# Replacements in a nanobody against a Kangiella AMP-binding enzyme family protein

The target was an AMP-binding enzyme family protein from Kangiella, or possibly a single domain of it.

Target sequence: MNFPEIISQNVNDHQLELELLINPELDAFAGHFDQFPIIPGVVQISWALHFFSSLLANQSEASSTRQVSSIKTLKFQHVITPNSRVKLDLSFDDSKQMLAFRFYNSQHQYSSGKILLTHDESQS

Starting nanobody (VHH) sequence: EVQLVESGGGLVQPGRSLTLSCAASGFSSSNYIRGWYRQAPGKQRELVAAINDGTGFYADSVKGRFTISRDNAKNSIYLQMNSLRPEDTALYYCAALDRLFLRASYWGQGTQVTVSS

Here is the predicted structure of the unmutated complex.
């Protein structure tokens, strides 16, 4: 299991709001993290990119050719643990090619950041 | 320059307690998880305890016996080790783990804990 379960989703122009269940069987918990079950920051970023590509950017044909250029204002404030219910907000600024993400719920702010994407012409 | 300095190790009898300390300097970041690892002879280094935002996480082998805590004013973490057992014998390291990969970016020099009759 590579991705959390989507409990609900709301998609509009350039914005995606998800509610996720962090299933304990997620691959991100396997291995030497069994006694310290938290979601690594790179996994959180990969989830934001995955849901952007599959649920928000698939409205645009160019999304599958984007690559991460840089990540700005990256913050990790609280750890995500098994069985958490976590909201994910995605907002895409098409003029800047910047994906903003925030993982949170009513009790915690987990993480946030801005991912600058570039269009890779060599892969089209 | 980042430095992590452990202290408090020693030789103790089974069932006794020790407190380990780790003072950090040149380092103040919300993007790190502070923790304790240990390495017994011939074994790989393993995570013992970690602390994030006041919440402690523990290896199963130490849960209920060890307590991690943090003093932000002193930029220090502590490991209170109660009910020590011979299998707790190891070189104990403090570490600062990046949140991206959950890998230690900085290590202390280590402090020896020996639990023996």
């Amino acid at each position: 299991m590579n991705f959390p379960e989507i409990i609900s989703q709301n998609v509009n122009d350039h914005q995606l709001e998800l509610e996720l269940l962090i299933n304990p069987e997620l691959d991100a918990f396997a291995g030497h993290f069994d006694q310290f079950p938290i979601i690594p920051g790179v996994v959180q970023i990969s989830w934001a990119l995955h849901f952007f590509s599959s649920l928000l950017a698939n409205q645009s044909e160019a999304s599958s050719t984007r690559q991460v250029s840089s990540i700005k204002t990256l913050k990790f404030q609280h750890v995500i643990t098994p069985n958490s219910r976590v909201k994910l907000d995605l907002s895409f600024d098409d003029s800047k090619q910047m994906l903003a993400f925030r993982f949170y719920n009513s009790q915690h702010q987990y993480s946030s950041g801005k991912i600058l994407l570039t269009h890779d012409e060599s892969q089209s | 320059e980042v430095q992590l300095v452990e202290s408090g190790g020693g030789l103790v009898q089974p069932g006794r307690s020790l407190t380990l300390s780790c003072a950090a300097s040149g380092f103040s970041s919300s993007n790190y998880i502070r923790g304790w690892y240990r390495q017994a002879p011939g074994k790989q280094r393993e995570l013992v305890a970690a602390i994030n935002d006041g919440t402690g996480f523990y290896a199963d082998s130490v849960k209920g016996r060890f307590t991690i805590s943090r003093d932000n004013a002193k930029n220090s973490i502590y490991l209170q080790m109660n009910s020590l057992r011979p299998e707790d014998t190891a070189l104990y390291y403090c570490a600062a783990l990046d949140r991206l990969f959950l890998r230690a970016s900085y290590w202390g020099q280590g402090t020896q804990v020996t639990v023996s009759s």

The site lay mostly in loops. One stretch of the target supplied H32, F33, Q35, F36, I38 and P40, followed by the helical G41, V42 and I45, and another ran from L74 to T81. Residues are numbered sequentially along each chain, without an antibody numbering scheme.

The structures and binding outcomes here were all computed, with no measured affinities behind them. Each variant was made from the best design so far, called the template, and compared with it. Replacements were always in the binder.

Variant 1. R99V+L100W changed neighbouring residues in CDR3. R99 had hydrogen-bonded to the backbone of target G41 and F76 and rested against F76, while L100 had bonded backbone to backbone with G41 and V42 and packed against them and F76. The pair was a predicted loss. No reliable binding pose emerged, so the new contacts could not be read. Tryptophan may have been too bulky for the leucine's place, but neither replacement was tested alone.

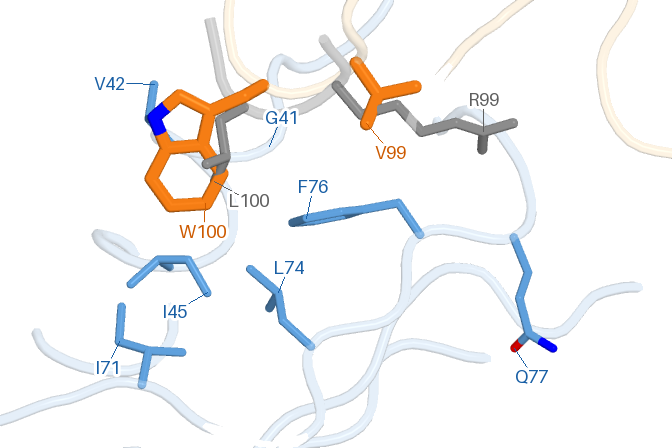
R99V+L100W is shown near target G41, V42, L74 and F76, with old side chains in gray, new ones in orange and target residues in blue. These views use one predicted model apiece and draw its polar contacts as dashes; the text goes by what most predictions agree on, which may be fewer bonds.

Variant 2. L97I altered a CDR3 leucine that had no consistent contact with the target. The result was a better predicted binder and became the template. I97 only grazed target F33. Elsewhere, binder R99 gained a hydrogen bond to the backbone of target Q77, and binder F57 lost its packing against target V79. With so little direct contact, the benefit may have come from the way isoleucine, which branches close to the backbone, shaped the loop.

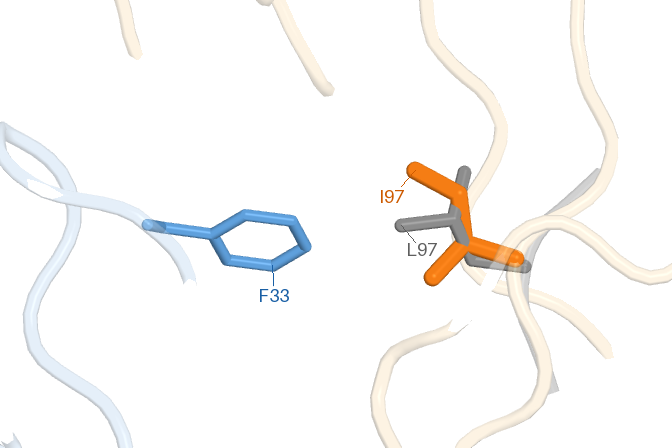
L97I is shown beside target F33.

Variant 3. I33M replaced a CDR1 isoleucine that only brushed target I38 and V79. It was predicted to strengthen binding and joined L97I in the template. M33 now packed against target I38, probably because the longer, flexible methionine could reach that hydrophobic surface. Binder N31 also gained a hydrogen bond to the backbone of target F76, and binder F57 returned to V79, although binder A50 came away from target F36.

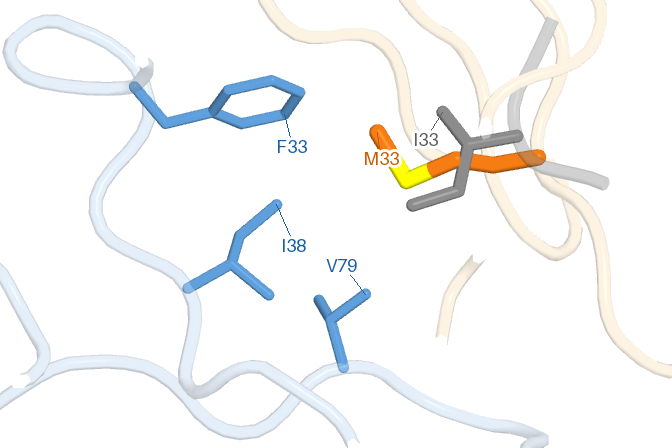
I33M is shown with target F33, I38 and V79.

Variant 4. N52H+F57L lay in CDR2, where N52 had hydrogen-bonded to the backbone of target Q77 and touched V79, and F57 had covered F36 and V79. Together they were predicted to be harmful. H52 bonded to the backbone of target F76 and leaned on Q77, while L57 met F36 and I38. Neither still covered the hydrophobic V79, which may explain the loss.

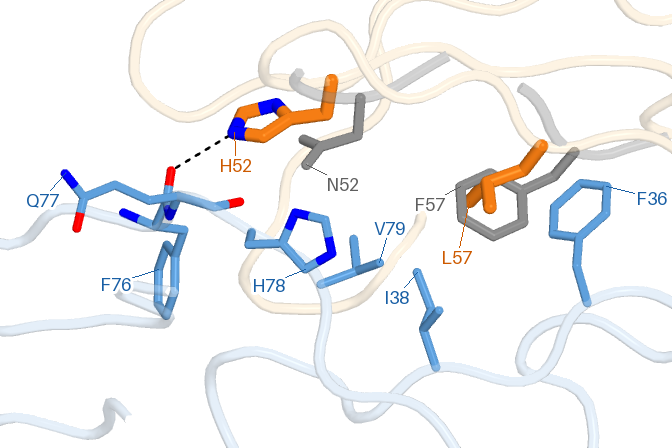
N52H+F57L is shown among target F36, I38 and F76 to V79.

Variant 5. N52H was then tried alone, replacing the asparagine that contacted target V79 and the Q77 backbone. This was a poorer predicted binder than the template. H52 kept those interactions and added packing against Q77, and binder A50 regained target F36, so the contacts did not explain the loss.

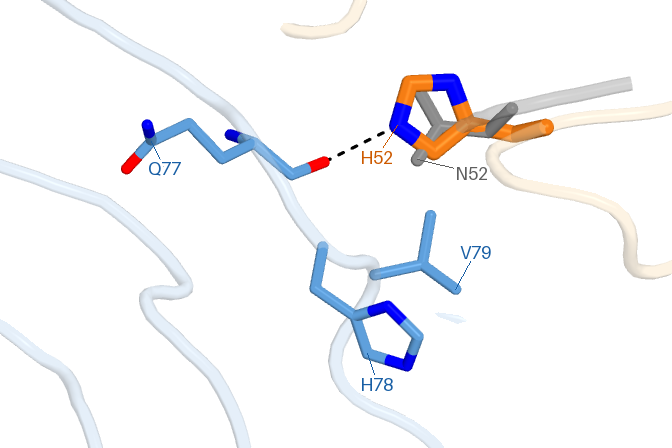
N52H is shown next to target Q77, H78 and V79.

Variant 6. L100S put a small polar residue in place of the CDR3 leucine that lay against target G41, V42 and F76. The predicted loss was large. S100 preserved the backbone hydrogen bonds to G41 and V42 but none of the packing, and renewed contact between binder A50 and target F36 did not compensate. The position apparently depended on burying hydrophobic surface as well as on its backbone.

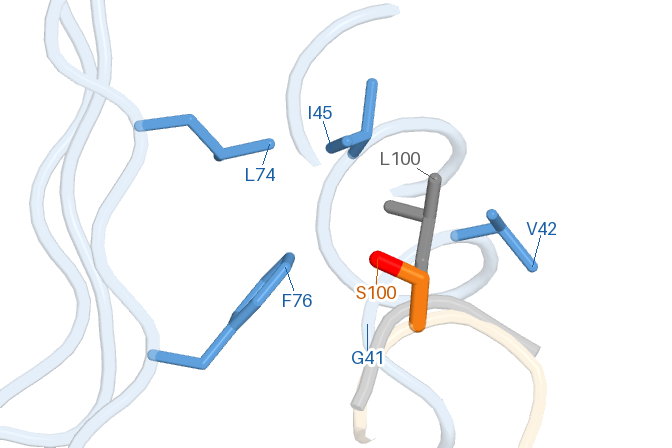
L100S is shown with target G41, V42, I45, L74 and F76.

Variant 7. L100I exchanged the same leucine, with its packing against target G41, V42 and F76, for an isomer. It was predicted to weaken binding, though less than serine had. I100 kept the backbone bonds and touched V42, L74 and F76, but no longer packed against G41. Binder R99 gained a hydrogen bond to the target F76 backbone. Hydrophobic bulk seemed to do part of the job, with leucine's shape fitting better over the glycine.

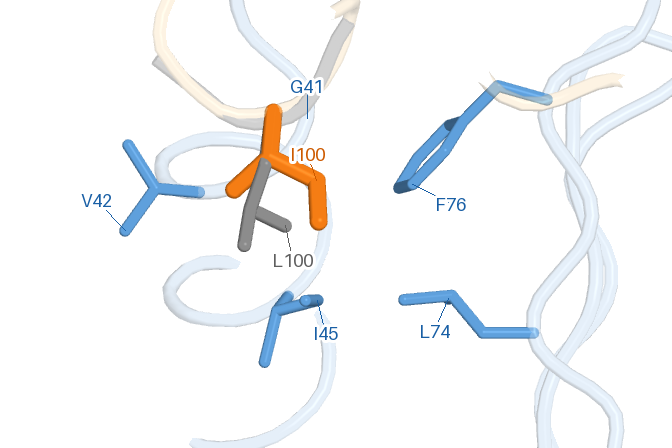
L100I is shown with target G41, V42, I45, L74 and F76.

Variant 8. N31D placed a negative charge in CDR1, where N31 had hydrogen-bonded to the backbone of target L74 and F76 and rested on F76. The outcome was a predicted loss. D31 kept only a faint contact with L74, and binder framework residue D60 lost its packing against target Q35. Unlike asparagine, a charged aspartate side chain cannot donate hydrogen bonds, so it probably suited this exposed backbone and its carbonyl oxygens poorly.

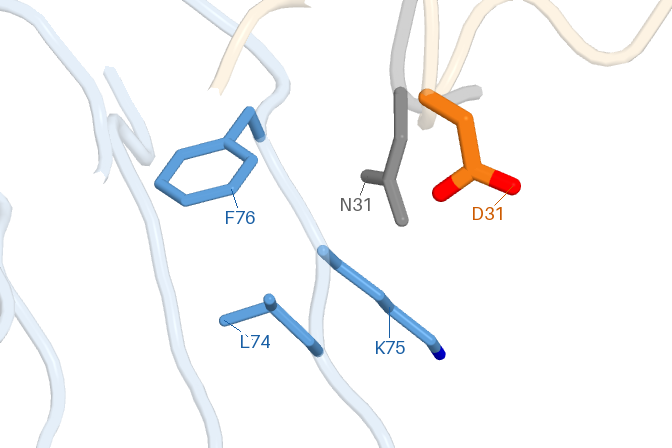
N31D is shown beside target L74, K75 and F76.

Variant 9. D53S+F101K combined replacements in CDR2 and CDR3. D53 had only skimmed target H78, whereas F101 had packed against V42. This was a far poorer predicted binder. S53 hydrogen-bonded to the target Q77 backbone, but K101 hardly reached H32 and V42. Binder R99 shifted a hydrogen bond from the backbone of target Q77 to that of F76, and binder L100 picked up target L74. Uncovering V42 was a plausible contributor to the loss.

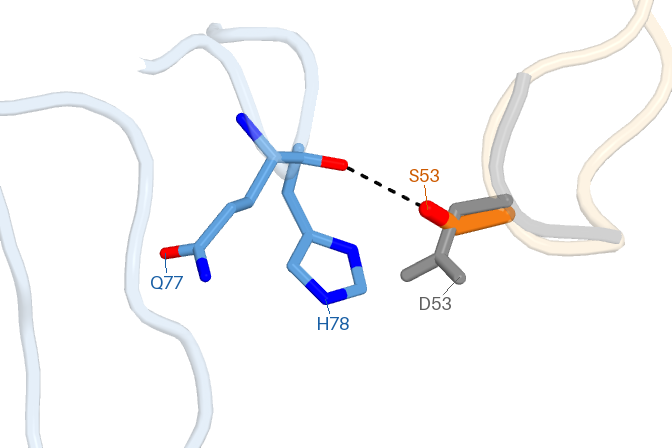
D53S is shown near target Q77 and H78.

Variant 10. F101K alone removed the aromatic ring that sat on target V42. It was predicted to be harmful, though less so than the preceding pair. K101 made only glancing contact with V42, while binder R99 gained a hydrogen bond to the target F76 backbone and packing against Q77. A charged, flexible lysine was probably a poor partner for valine, and the milder loss suggested that D53S had added a cost of its own.

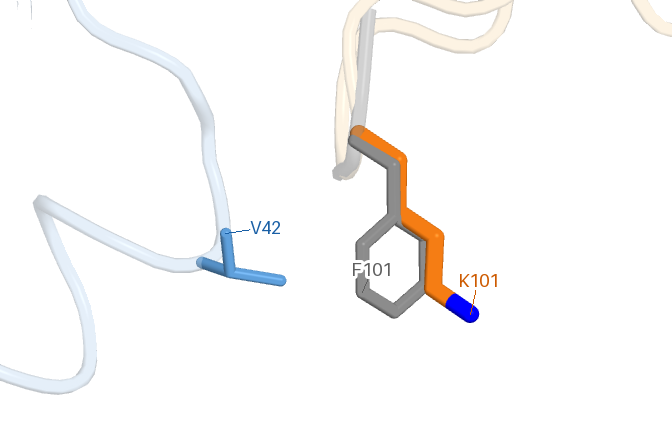
F101K is shown beside target V42.

Variant 11. L102V shortened the CDR3 leucine that nestled among target F33, I38 and P40. A large predicted loss followed. V102 still touched those residues and added H32, and binder R99 gained a hydrogen bond to the target F76 backbone. The contacts gave no clear explanation, although the smaller valine may have filled the space less snugly.

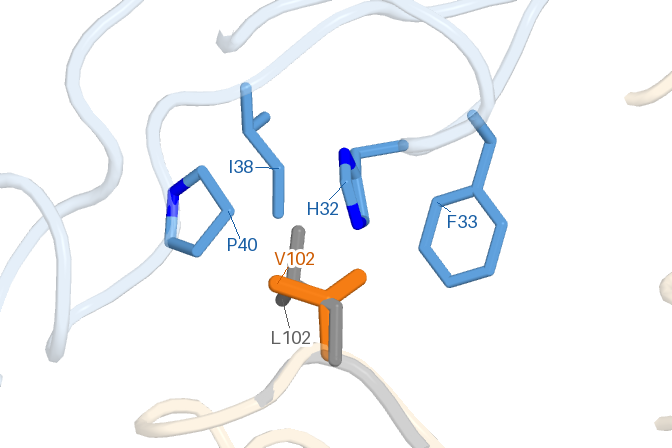
L102V is shown among target H32, F33, I38 and P40.

Variant 12. N31T+D53Q replaced the CDR1 asparagine bonded to the backbone of target L74 and F76, along with the CDR2 aspartate at the edge of H78. The pair was predicted to be harmless but brought no gain, so the template stayed. T31 had no lasting target contact, whereas Q53 packed against Q77 and H78. The new packing may have offset the lost bonds, or neutral threonine may simply have been easier to accommodate than aspartate at position 31.

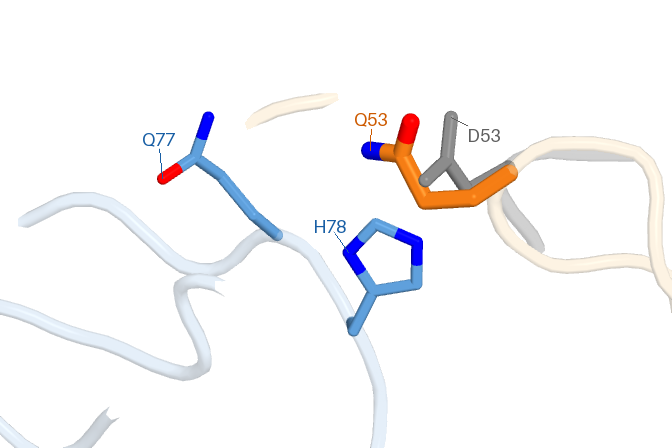
D53Q is shown near target Q77 and H78.

Variant 13. L102I moved the branch point of the side chain that met target F33, I38 and P40. It was predicted to weaken binding greatly. I102 touched the same residues, so the contacts did not account for the result. Valine and isoleucine both branch at the beta carbon, however, and their shared outcome suggested that bulk near the backbone disturbed the fit or the loop's shape here.

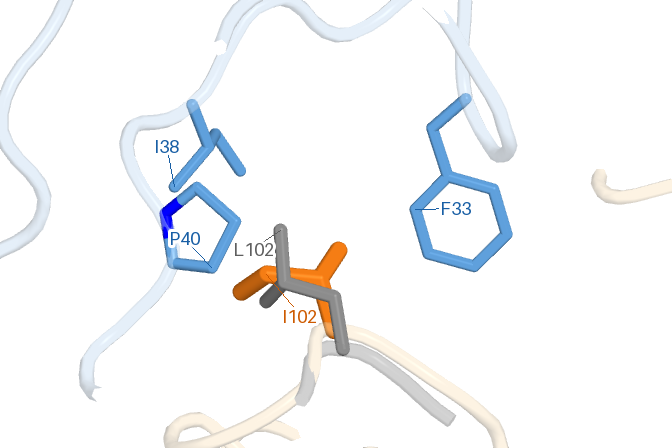
L102I is shown among target F33, I38 and P40.

Variant 14. R99N+F101Q introduced amide side chains into CDR3. R99 had hydrogen-bonded to the backbone of target G41 and Q77 and lain against F76, and F101 had covered V42. The combination was predicted to be very harmful. N99 retained G41 and F76 but lost the bond to Q77, Q101 scarcely touched V42, and binder D60 stopped packing against target Q35. As with lysine, a polar residue at 101 probably covered V42 poorly, but its share of the loss was not isolated.

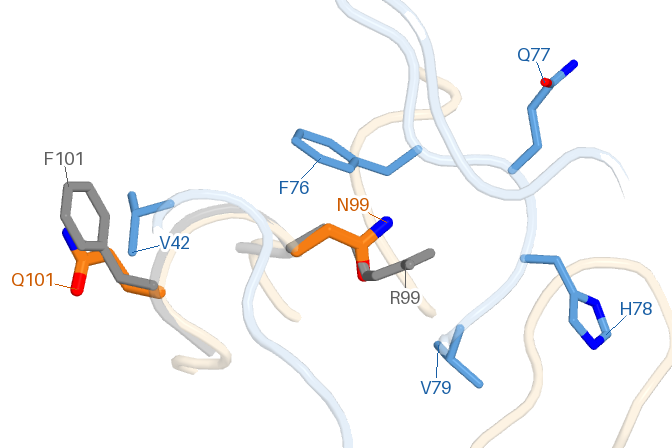
R99N+F101Q is shown with target V42 and F76 to V79.

Variant 15. N52Q lengthened the CDR2 amide that bonded to the target Q77 backbone and touched V79. The variant was a poorer predicted binder. Q52 stayed on V79 but bonded to the F76 backbone instead. Binder R99 also lost its bond to target Q77, while binder F57 gained target I38. The extra length may have unsettled the hydrogen bonding along this target loop.

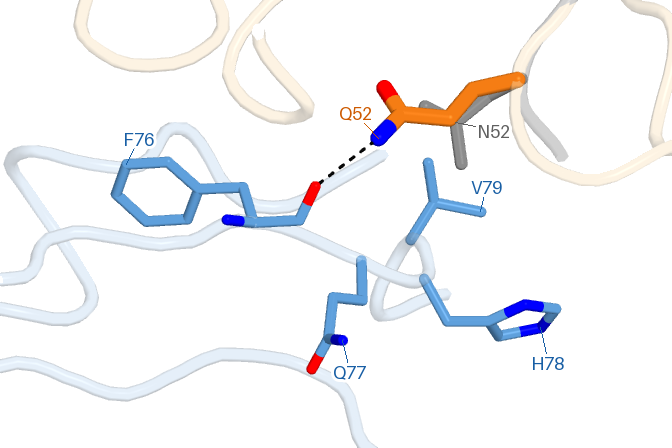
N52Q is shown next to target F76, Q77, H78 and V79.

Variant 16. S28T+R99I changed a CDR1 serine with no consistent target contact and the CDR3 arginine that met target F76 and the backbone of G41 and Q77. This was a predicted gain, and both replacements entered the template. T28 remained off the interface. I99 gave up the Q77 bond, kept the backbone bond to G41 and packed against V79 as well as F76. Binder N31 gained packing with target K75, binder M33 reached V79, and binder N52 bonded to the V79 backbone, while binder D60 lost packing with target Q35. A compact hydrophobic residue plausibly suited the patch at F76 and V79, although a contribution from S28T could not be excluded.

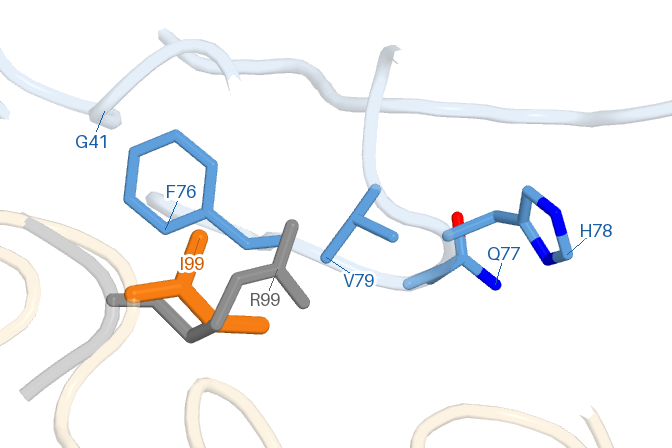
R99I is shown with target G41 and F76 to V79.

Variant 17. N52H was tried in this new template, where N52 packed against target V79 and hydrogen-bonded to its backbone. Predicted binding was about unchanged, and the template was kept. H52 bonded to the backbone of target F76 and Q77 and touched H78 and V79, but binder A59 lost target F36 and binder I99 lost V79. These changes may have cancelled out. Compared with variant 5, the result suggested that histidine's effect depended on the surrounding residues.

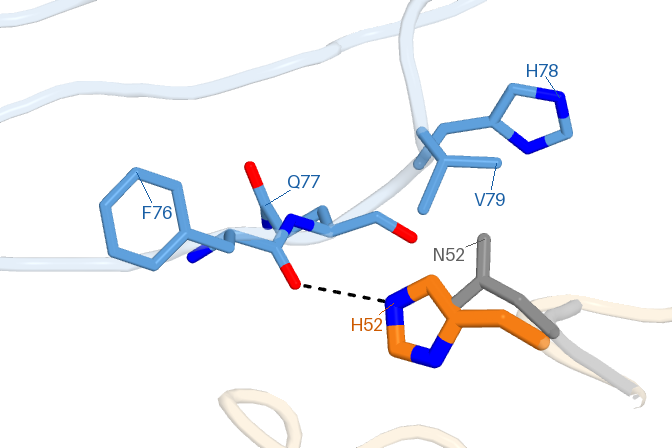
N52H is shown next to target F76, Q77, H78 and V79.

The best design overall was variant 16, which carried S28T+I33M+L97I+R99I. It was a far better predicted binder than the starting nanobody, and its interface was modelled with confidence.

Final sequence: EVQLVESGGGLVQPGRSLTLSCAASGFTSSNYMRGWYRQAPGKQRELVAAINDGTGFYADSVKGRFTISRDNAKNSIYLQMNSLRPEDTALYYCAAIDILFLRASYWGQGTQVTVSS

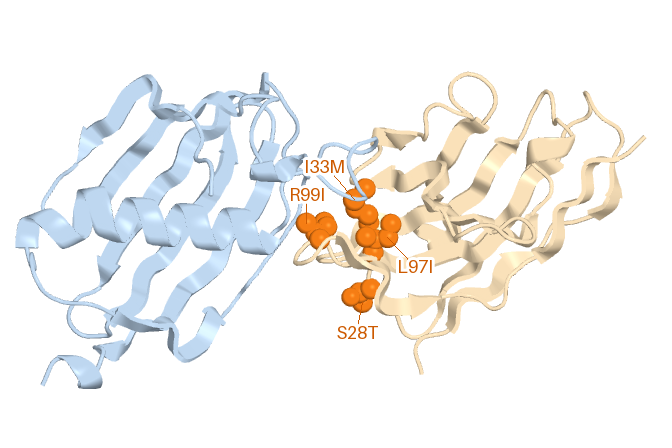
The whole final complex is shown with the target in pale blue, the binder in pale orange and the side chains of S28T+I33M+L97I+R99I as orange spheres.

Against this target, the predictions favored a hydrophobic CDR3 whose backbone at positions 99 and 100 hydrogen-bonded to target G41 and V42. They preferred leucine at 100 over target G41, V42 and F76, phenylalanine at 101 on V42, and leucine at 102 among F33, I38 and P40. Isoleucine was favored at 97 and, in company with T28, at 99. Around this core, binder M33 offered a long hydrophobic side chain to target I38 and V79, and the asparagines at 31 and 52 engaged the backbone of the target loop from L74 to V79. Binder L47, F57 and A59 covered target F36, and binder D53 met H78, though none of these was varied alone.

The predictions disfavored polar replacements at 100 and 101, beta-branched side chains at 100 and especially 102, and aspartate at 31. Larger residues at 52 were neutral at best. Side-chain shape appeared to matter alongside hydrophobicity, since even an isomer that kept the same contacts could greatly weaken predicted binding.